Side-chain replacements in a nanobody against a DUF5678 domain-containing protein

The target was a DUF5678 domain-containing protein, or possibly one domain of it. The site examined comprised its N-terminal residues, a helix, and a strand with the loop leading into it.

Target sequence: MSKSHDWIEKERKTLRKKYPEKVILVCESKVVKVFDTPANIQEVFKEADKICGEKDWSWAYISATEERMILWH

Starting nanobody (VHH) sequence: EVQLVESGGGLVQPGGSLTLSCAASGFTFSDYDMAWYRQAPGKKRELVAYIGVGGITSYMKSVKGRFTISRDNAKNSVYLQMNSLRAEDTAVYYCAASYGGSRPRYWGQGTLVTVSS

Co-folded model of the target and the binder:
């Protein structure tokens, strides 16, 4: 299990307030990039390599509601 | 022990087709997103195709319409059908597994695809 994934799930209530309907990229327990939806997964992975490098990272869609969905092109 | 083993690479002429396979073991395959990456000499490794747990797919722009990723959870396998191959598709192709939208956790050793006359 990824530390960044676990952090996102732990913080999801706070993240929902800050980034409703956005895709976020997280490493080092910080949101390092925000993408508009629908997002391009290729761009998300490219930015993750660029910003987070070899560090553990994760992305997630942040629903304004409690329902989770993946929004990709 | 986790293993991802790619196969199906080889030499093919432009316009040809290949099917890559990746056999997975040592983890709960159906819980993981699967992907194919490639790396050409002197270039950065790039995500070619992605297939999520729910079956949703994504492709890099230059391969969309030519490549198809698929998975068979009963066989713990992911596939890449590559049609209309071009010289620019020449690369080592890697199978990768991710959990929950994370950085890929597991990588295969790669299979070489060469597209040349």

All structures and binding effects were computed rather than measured, and may be mistaken. Numbering is sequential along each chain and follows no antibody scheme. Each round made replacements in the incumbent, the best nanobody so far. The starting design had no reliable pose on the target.

Round 1 changed Tyr50 to Thr in CDR2 and Pro104 to Glu in CDR3, neither having assignable contacts. The calculation disfavored the pair. The variant also lacked a reliable pose, leaving no structural explanation.

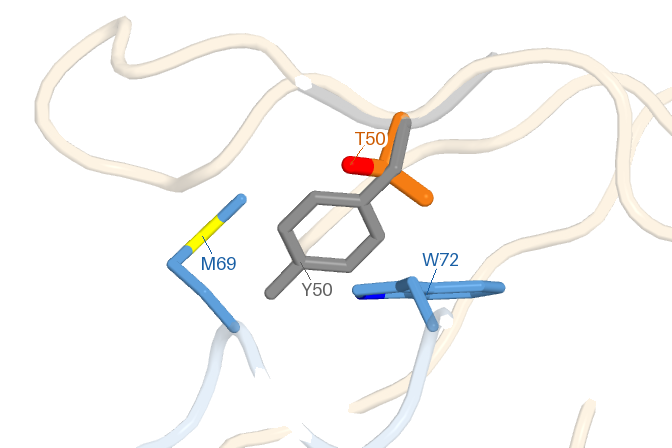
Tyr50 to Thr near target Met69 and Trp72, with the old binder laid onto the new pose, the old side chain gray, the new one orange and target residues blue. Dashes in these pictures mark polar contacts in a single prediction; the discussion ignores those that don't recur across predictions.

Round 2, again from the starting design, changed Gly101 to Asn and Arg103 to Lys in CDR3. This variant was favored and became the incumbent. Asn101 lay against target Trp59 and hydrogen-bonded through its backbone to target Ser58 and Trp59. Lys103 rested on target Trp57, paired with its backbone, and made a salt bridge and a hydrogen bond with target Glu54. CDR3 appeared to be anchored along the target strand, although neither replacement could be credited alone.

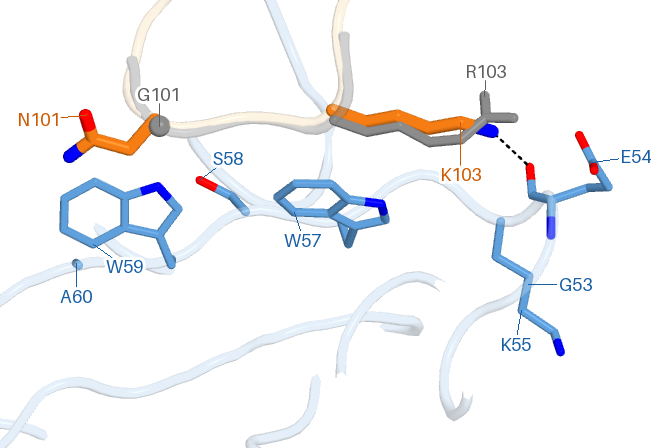
Gly101 to Asn and Arg103 to Lys beside target residues Gly53 through Ala60.

Round 3 changed Tyr50 to Pro and Ser58 to Thr in CDR2, and Arg105 to Tyr in CDR3. Tyr50 had contacted target Ile41 and Phe45, binder Ser58 had touched target Ile41 and hydrogen-bonded to Gln42, and Arg105 had grazed target Met1. The set was strongly disfavored, and the pose became uncertain. Losing an aromatic ring from the hydrophobic helix face was a plausible cause.

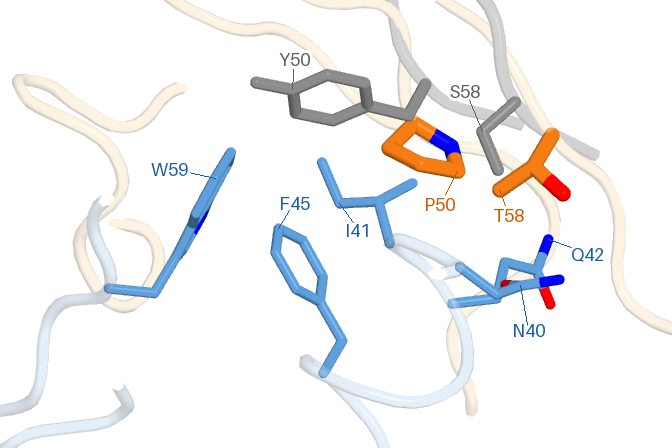
Tyr50 to Pro and Ser58 to Thr near target Ile41, Gln42 and Phe45.

Round 4 changed Asn101 to Gly and Lys103 to Pro, the residues paired with target Trp59 and Trp57. The calculation strongly disfavored them, and no dependable pose remained. Proline has no backbone amide hydrogen and probably interfered with strand pairing.

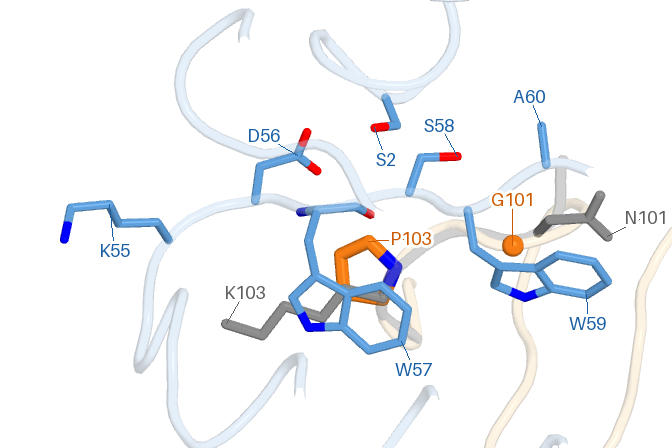
Asn101 to Gly and Lys103 to Pro, laid onto the earlier pose, near target Trp57 and Trp59.

Round 5 altered the same paired residues, Asn101 to Gly and Lys103 to Ser, and added Pro104 to Ser, where proline had brushed target Trp57. The variant was disfavored. Both backbone pairings survived, and new contacts included a hydrogen bond from Ser103 to target Asp56 and a salt bridge from binder Lys44 to target Asp49. These apparently did not offset losses that included the packing on target Trp59 and the salt bridge to Glu54.

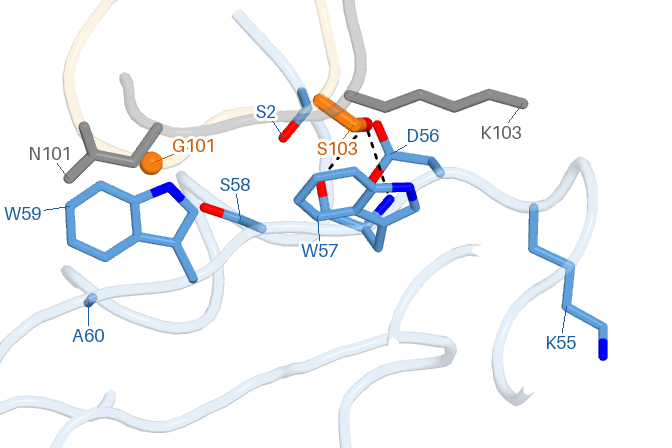
Asn101 to Gly and Lys103 to Ser beside target Asp56, Trp57 and Trp59.

Round 6 changed Ser58 to Arg and Tyr59 to Arg in CDR2, and Tyr99 to Phe in CDR3. The serine had engaged target Ile41 and Gln42, Tyr59 had skimmed that glutamine, and Tyr99 had rested on target Met1. The calculation disfavored the combination, which could not be placed reliably. Two long, charged side chains may have fitted poorly beside the helix.

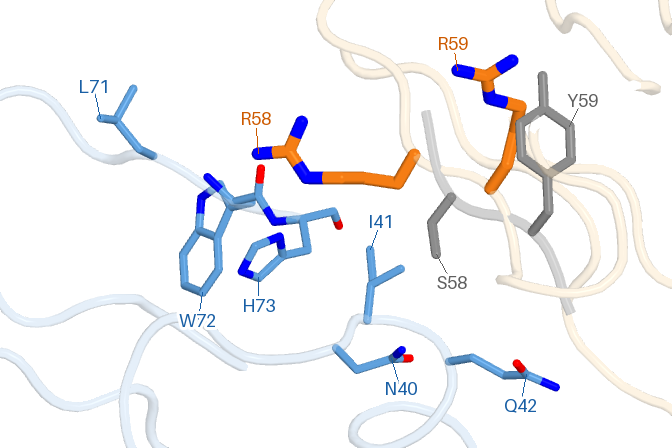
Ser58 to Arg and Tyr59 to Arg near target Ile41, Gln42 and Trp72.

Round 7 combined Asn101 to Gly and Lys103 to Ser, along the target strand, with Arg105 to Gln, at the marginal contact with target Met1. It was disfavored and gave no trustworthy pose. The side-chain contacts lost in round 5 may have been missed here too.

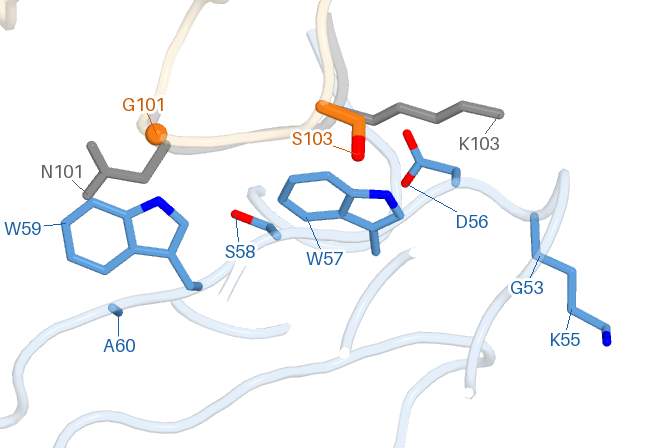
Asn101 to Gly and Lys103 to Ser, laid onto the earlier pose, near target Lys55 through Ala60.

Round 8 changed Asn101 to Gly, Pro104 to Ser and Arg105 to Pro. The asparagine had lain on target Trp59, while the others had lightly touched target Trp57 and Met1, respectively. The result was strongly disfavored, with no settled pose. Moving a proline along CDR3 may have distorted the loop.

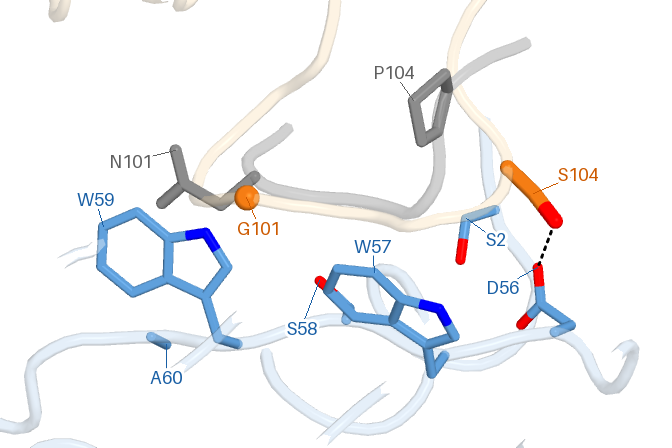
Asn101 to Gly and Pro104 to Ser near target Ser2, Trp57 and Trp59.

Round 9 changed Ser102 to Val and Arg105 to Ile in CDR3. Ser102 had hydrogen-bonded to target Ser2 and Ser58, whereas Arg105 had scarcely reached target Met1. The calculation disfavored this pair by a wide margin, and the pose was uncertain. Valine lacks a hydroxyl and presumably could not satisfy the two target serines.

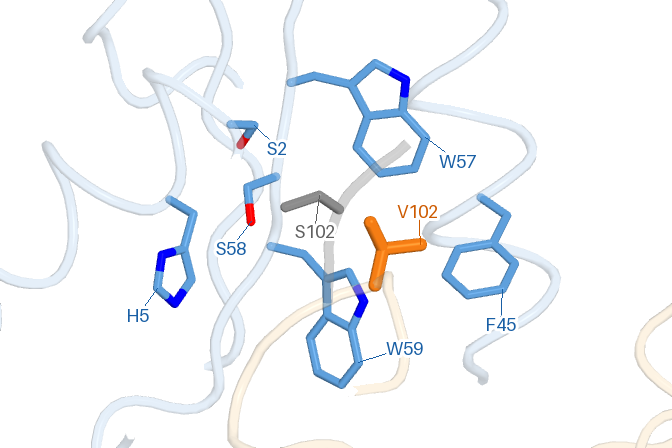
Ser102 to Val near target Ser2, His5 and Ser58.

Round 10 changed Tyr99 to Met, Asn101 to Gln and Arg105 to Thr. Asn101 had contacted target Trp59, and the other two had bordered target Met1. The variant was strongly disfavored and had no reliable placement. The longer glutamine may have fitted the strand poorly, but its effect was not isolated.

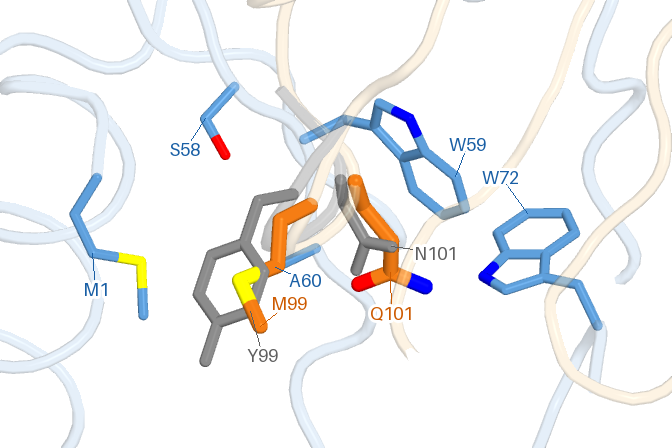
Tyr99 to Met and Asn101 to Gln near target Met1, Ser58 and Trp59.

Round 11 changed binder Ser58 to Met, Tyr59 to Gln and Arg105 to Ser. The old serine had hydrogen-bonded to target Gln42, while the others had made only glancing contacts. These replacements were disfavored. Met58 still touched target Ile41, but Gln59 and Ser105 had no steady partners. The lost hydrogen bonds may have outweighed new packing of binder Tyr37 and Met60 against target Phe45 and Gln42, respectively.

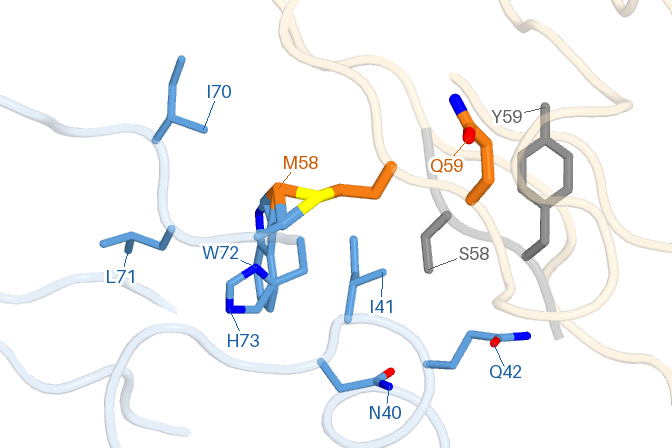
Ser58 to Met and Tyr59 to Gln near target Asn40, Ile41 and Gln42.

Round 12 changed Tyr99 to Phe and Arg105 to Phe, both beside target Met1, and Asn101 to Val, against target Trp59. The calculation strongly disfavored the set and left its pose unresolved. Like the glycine and glutamine variants, it was consistent with a preference for asparagine at binder position 101.

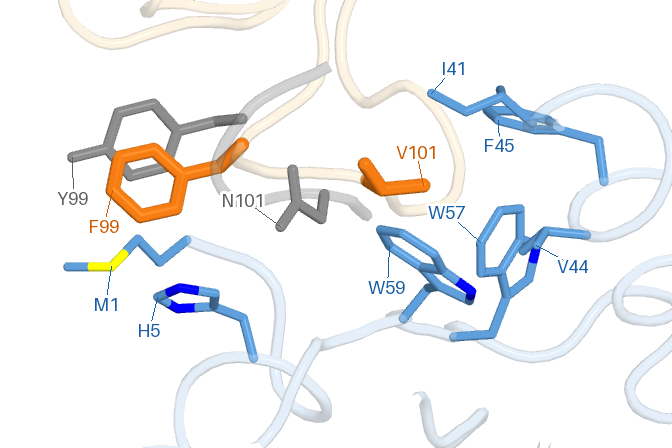
Tyr99 to Phe and Asn101 to Val near target Met1, His5 and Trp59.

Round 13 changed only Asn101 to Gly and Lys103 to Ser, the residues contacting target Trp59, Trp57 and Glu54. The pair was strongly disfavored, with no dependable pose, suggesting that at least one of the old side chains mattered. The contacts did not explain why the penalty was smaller in rounds 5 and 7.

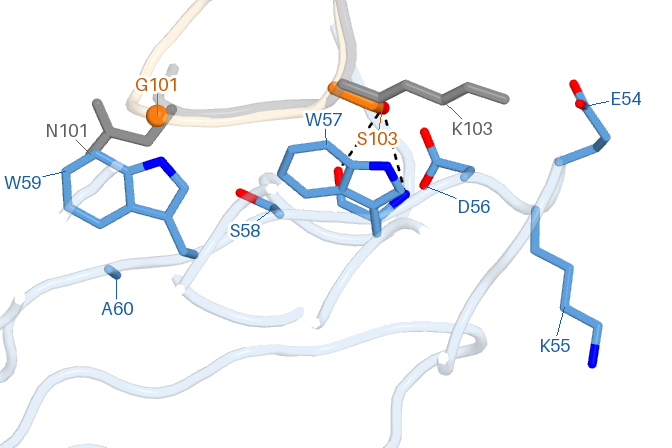
Asn101 to Gly and Lys103 to Ser beside target Glu54 through Ala60.

Round 14 changed Tyr50 to Trp in CDR2 and Gly100 to Phe in CDR3. Tyr50 had covered target Ile41 and Phe45, and the Gly100 backbone had hydrogen-bonded to target Ser58. The calculation favored the variant, which became the incumbent. Trp50 kept both helix contacts and reached target Trp59, while Phe100 settled against target His5. Lys103 gained contact with target Lys55 but lost its salt bridge, and binder positions 100 and 101 lost their backbone bonds to target Ser58. Broader aromatic packing from one or both replacements probably outweighed these losses.

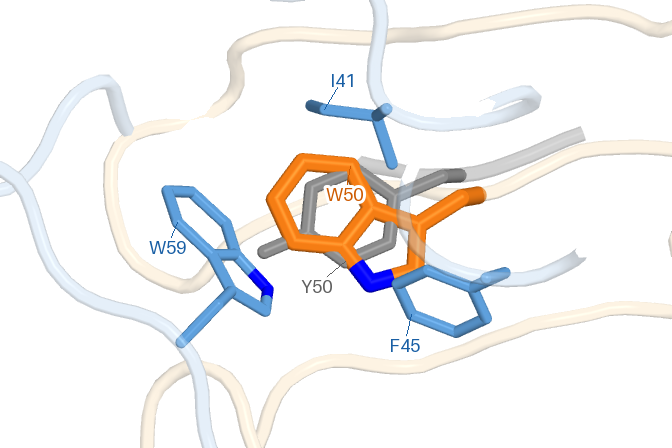
Tyr50 to Trp with target Ile41, Phe45 and Trp59.

Round 15 changed Ile56 to Met in CDR2 and Ser102 to Leu. Ile56 had no steady contact, whereas Ser102 had hydrogen-bonded to target Ser58. The variant was strongly disfavored and could not be placed with confidence. As with valine, a nonpolar side chain at binder position 102 seemed ill suited to its polar surroundings.

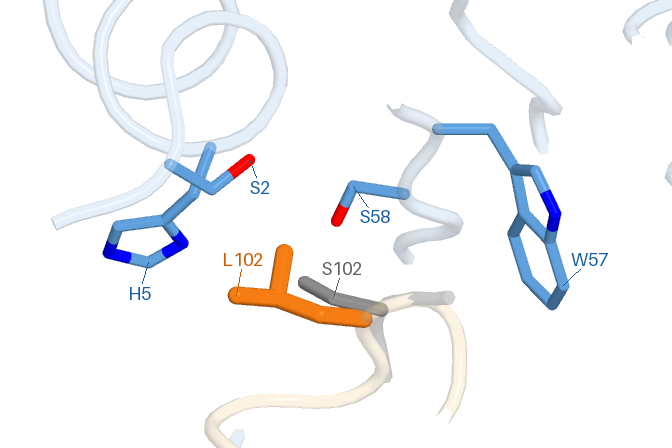
Ser102 to Leu near target Ser2, His5, Trp57 and Ser58.

Round 16 changed Ile56 to Tyr in CDR2, with Ser98 to Gly and Arg105 to Gln in CDR3. Only Arg105 had a steady contact, a hydrogen bond to the backbone of target Met1. The set was strongly favored and was carried forward. Tyr56 and Gly98 made no lasting contacts, Gln105 only brushed target Met1, Ser2 and Asp56, and the unchanged Pro104 now met target Phe45. CDR3 may have settled differently, but the contacts did not account for so large a gain.

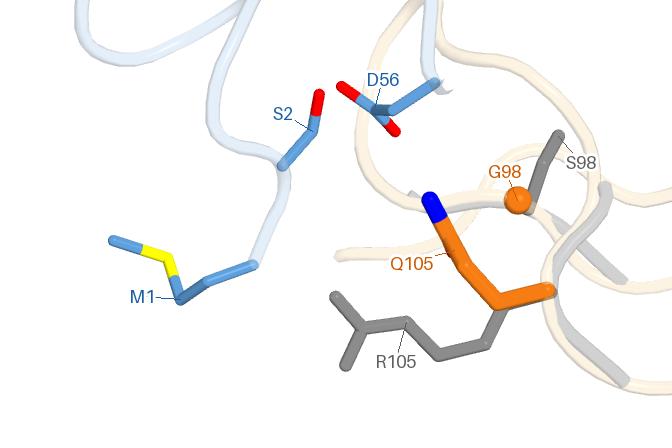
Ser98 to Gly and Arg105 to Gln with target Met1, Ser2 and Asp56.

The round 16 variant was the best overall, strongly favored over the start and with a confidently predicted interface. It carried Tyr50 to Trp, Ile56 to Tyr, Ser98 to Gly, Gly100 to Phe, Gly101 to Asn, Arg103 to Lys and Arg105 to Gln.

Final sequence: EVQLVESGGGLVQPGGSLTLSCAASGFTFSDYDMAWYRQAPGKKRELVAWIGVGGYTSYMKSVKGRFTISRDNAKNSVYLQMNSLRAEDTAVYYCAAGYFNSKPQYWGQGTLVTVSS

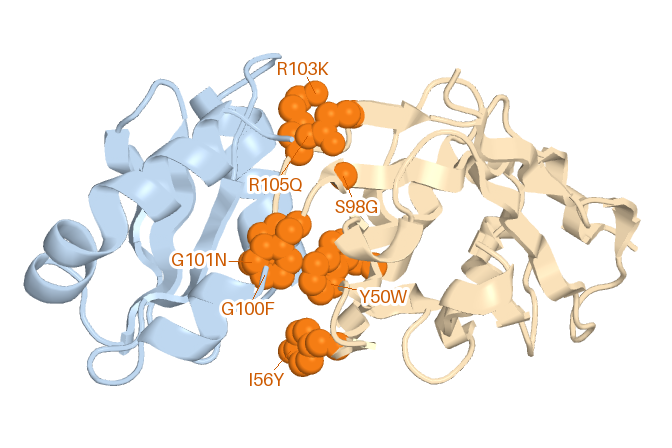
The final complex, with the target pale blue, the binder pale orange and side chains that differ from the start as orange spheres.

Overall, the predictions favored a CDR3 paired backbone to backbone with target Trp57 and Trp59. On the binder, this went with asparagine at 101, a small hydroxyl side chain at 102 for target Ser2 and Ser58, and lysine at 103 lying along target Glu54, Lys55 and Trp57, with no salt bridge required. Around this core they favored aromatic residues: Trp50 against target Ile41, Phe45 and Trp59, and Tyr99 and Phe100 against the target's N-terminal segment. Binder Leu47, Ser58 and Pro104 completed the contact with the helix, while Tyr56, Gly98 and Gln105 were favored as a group for unclear reasons. Combinations to avoid included those with proline at binder position 50, 103 or 105, a nonpolar residue at 102, a larger residue at 58, or the loss of Asn101 or Lys103. Because every round combined replacements, these single-position preferences remained inferences.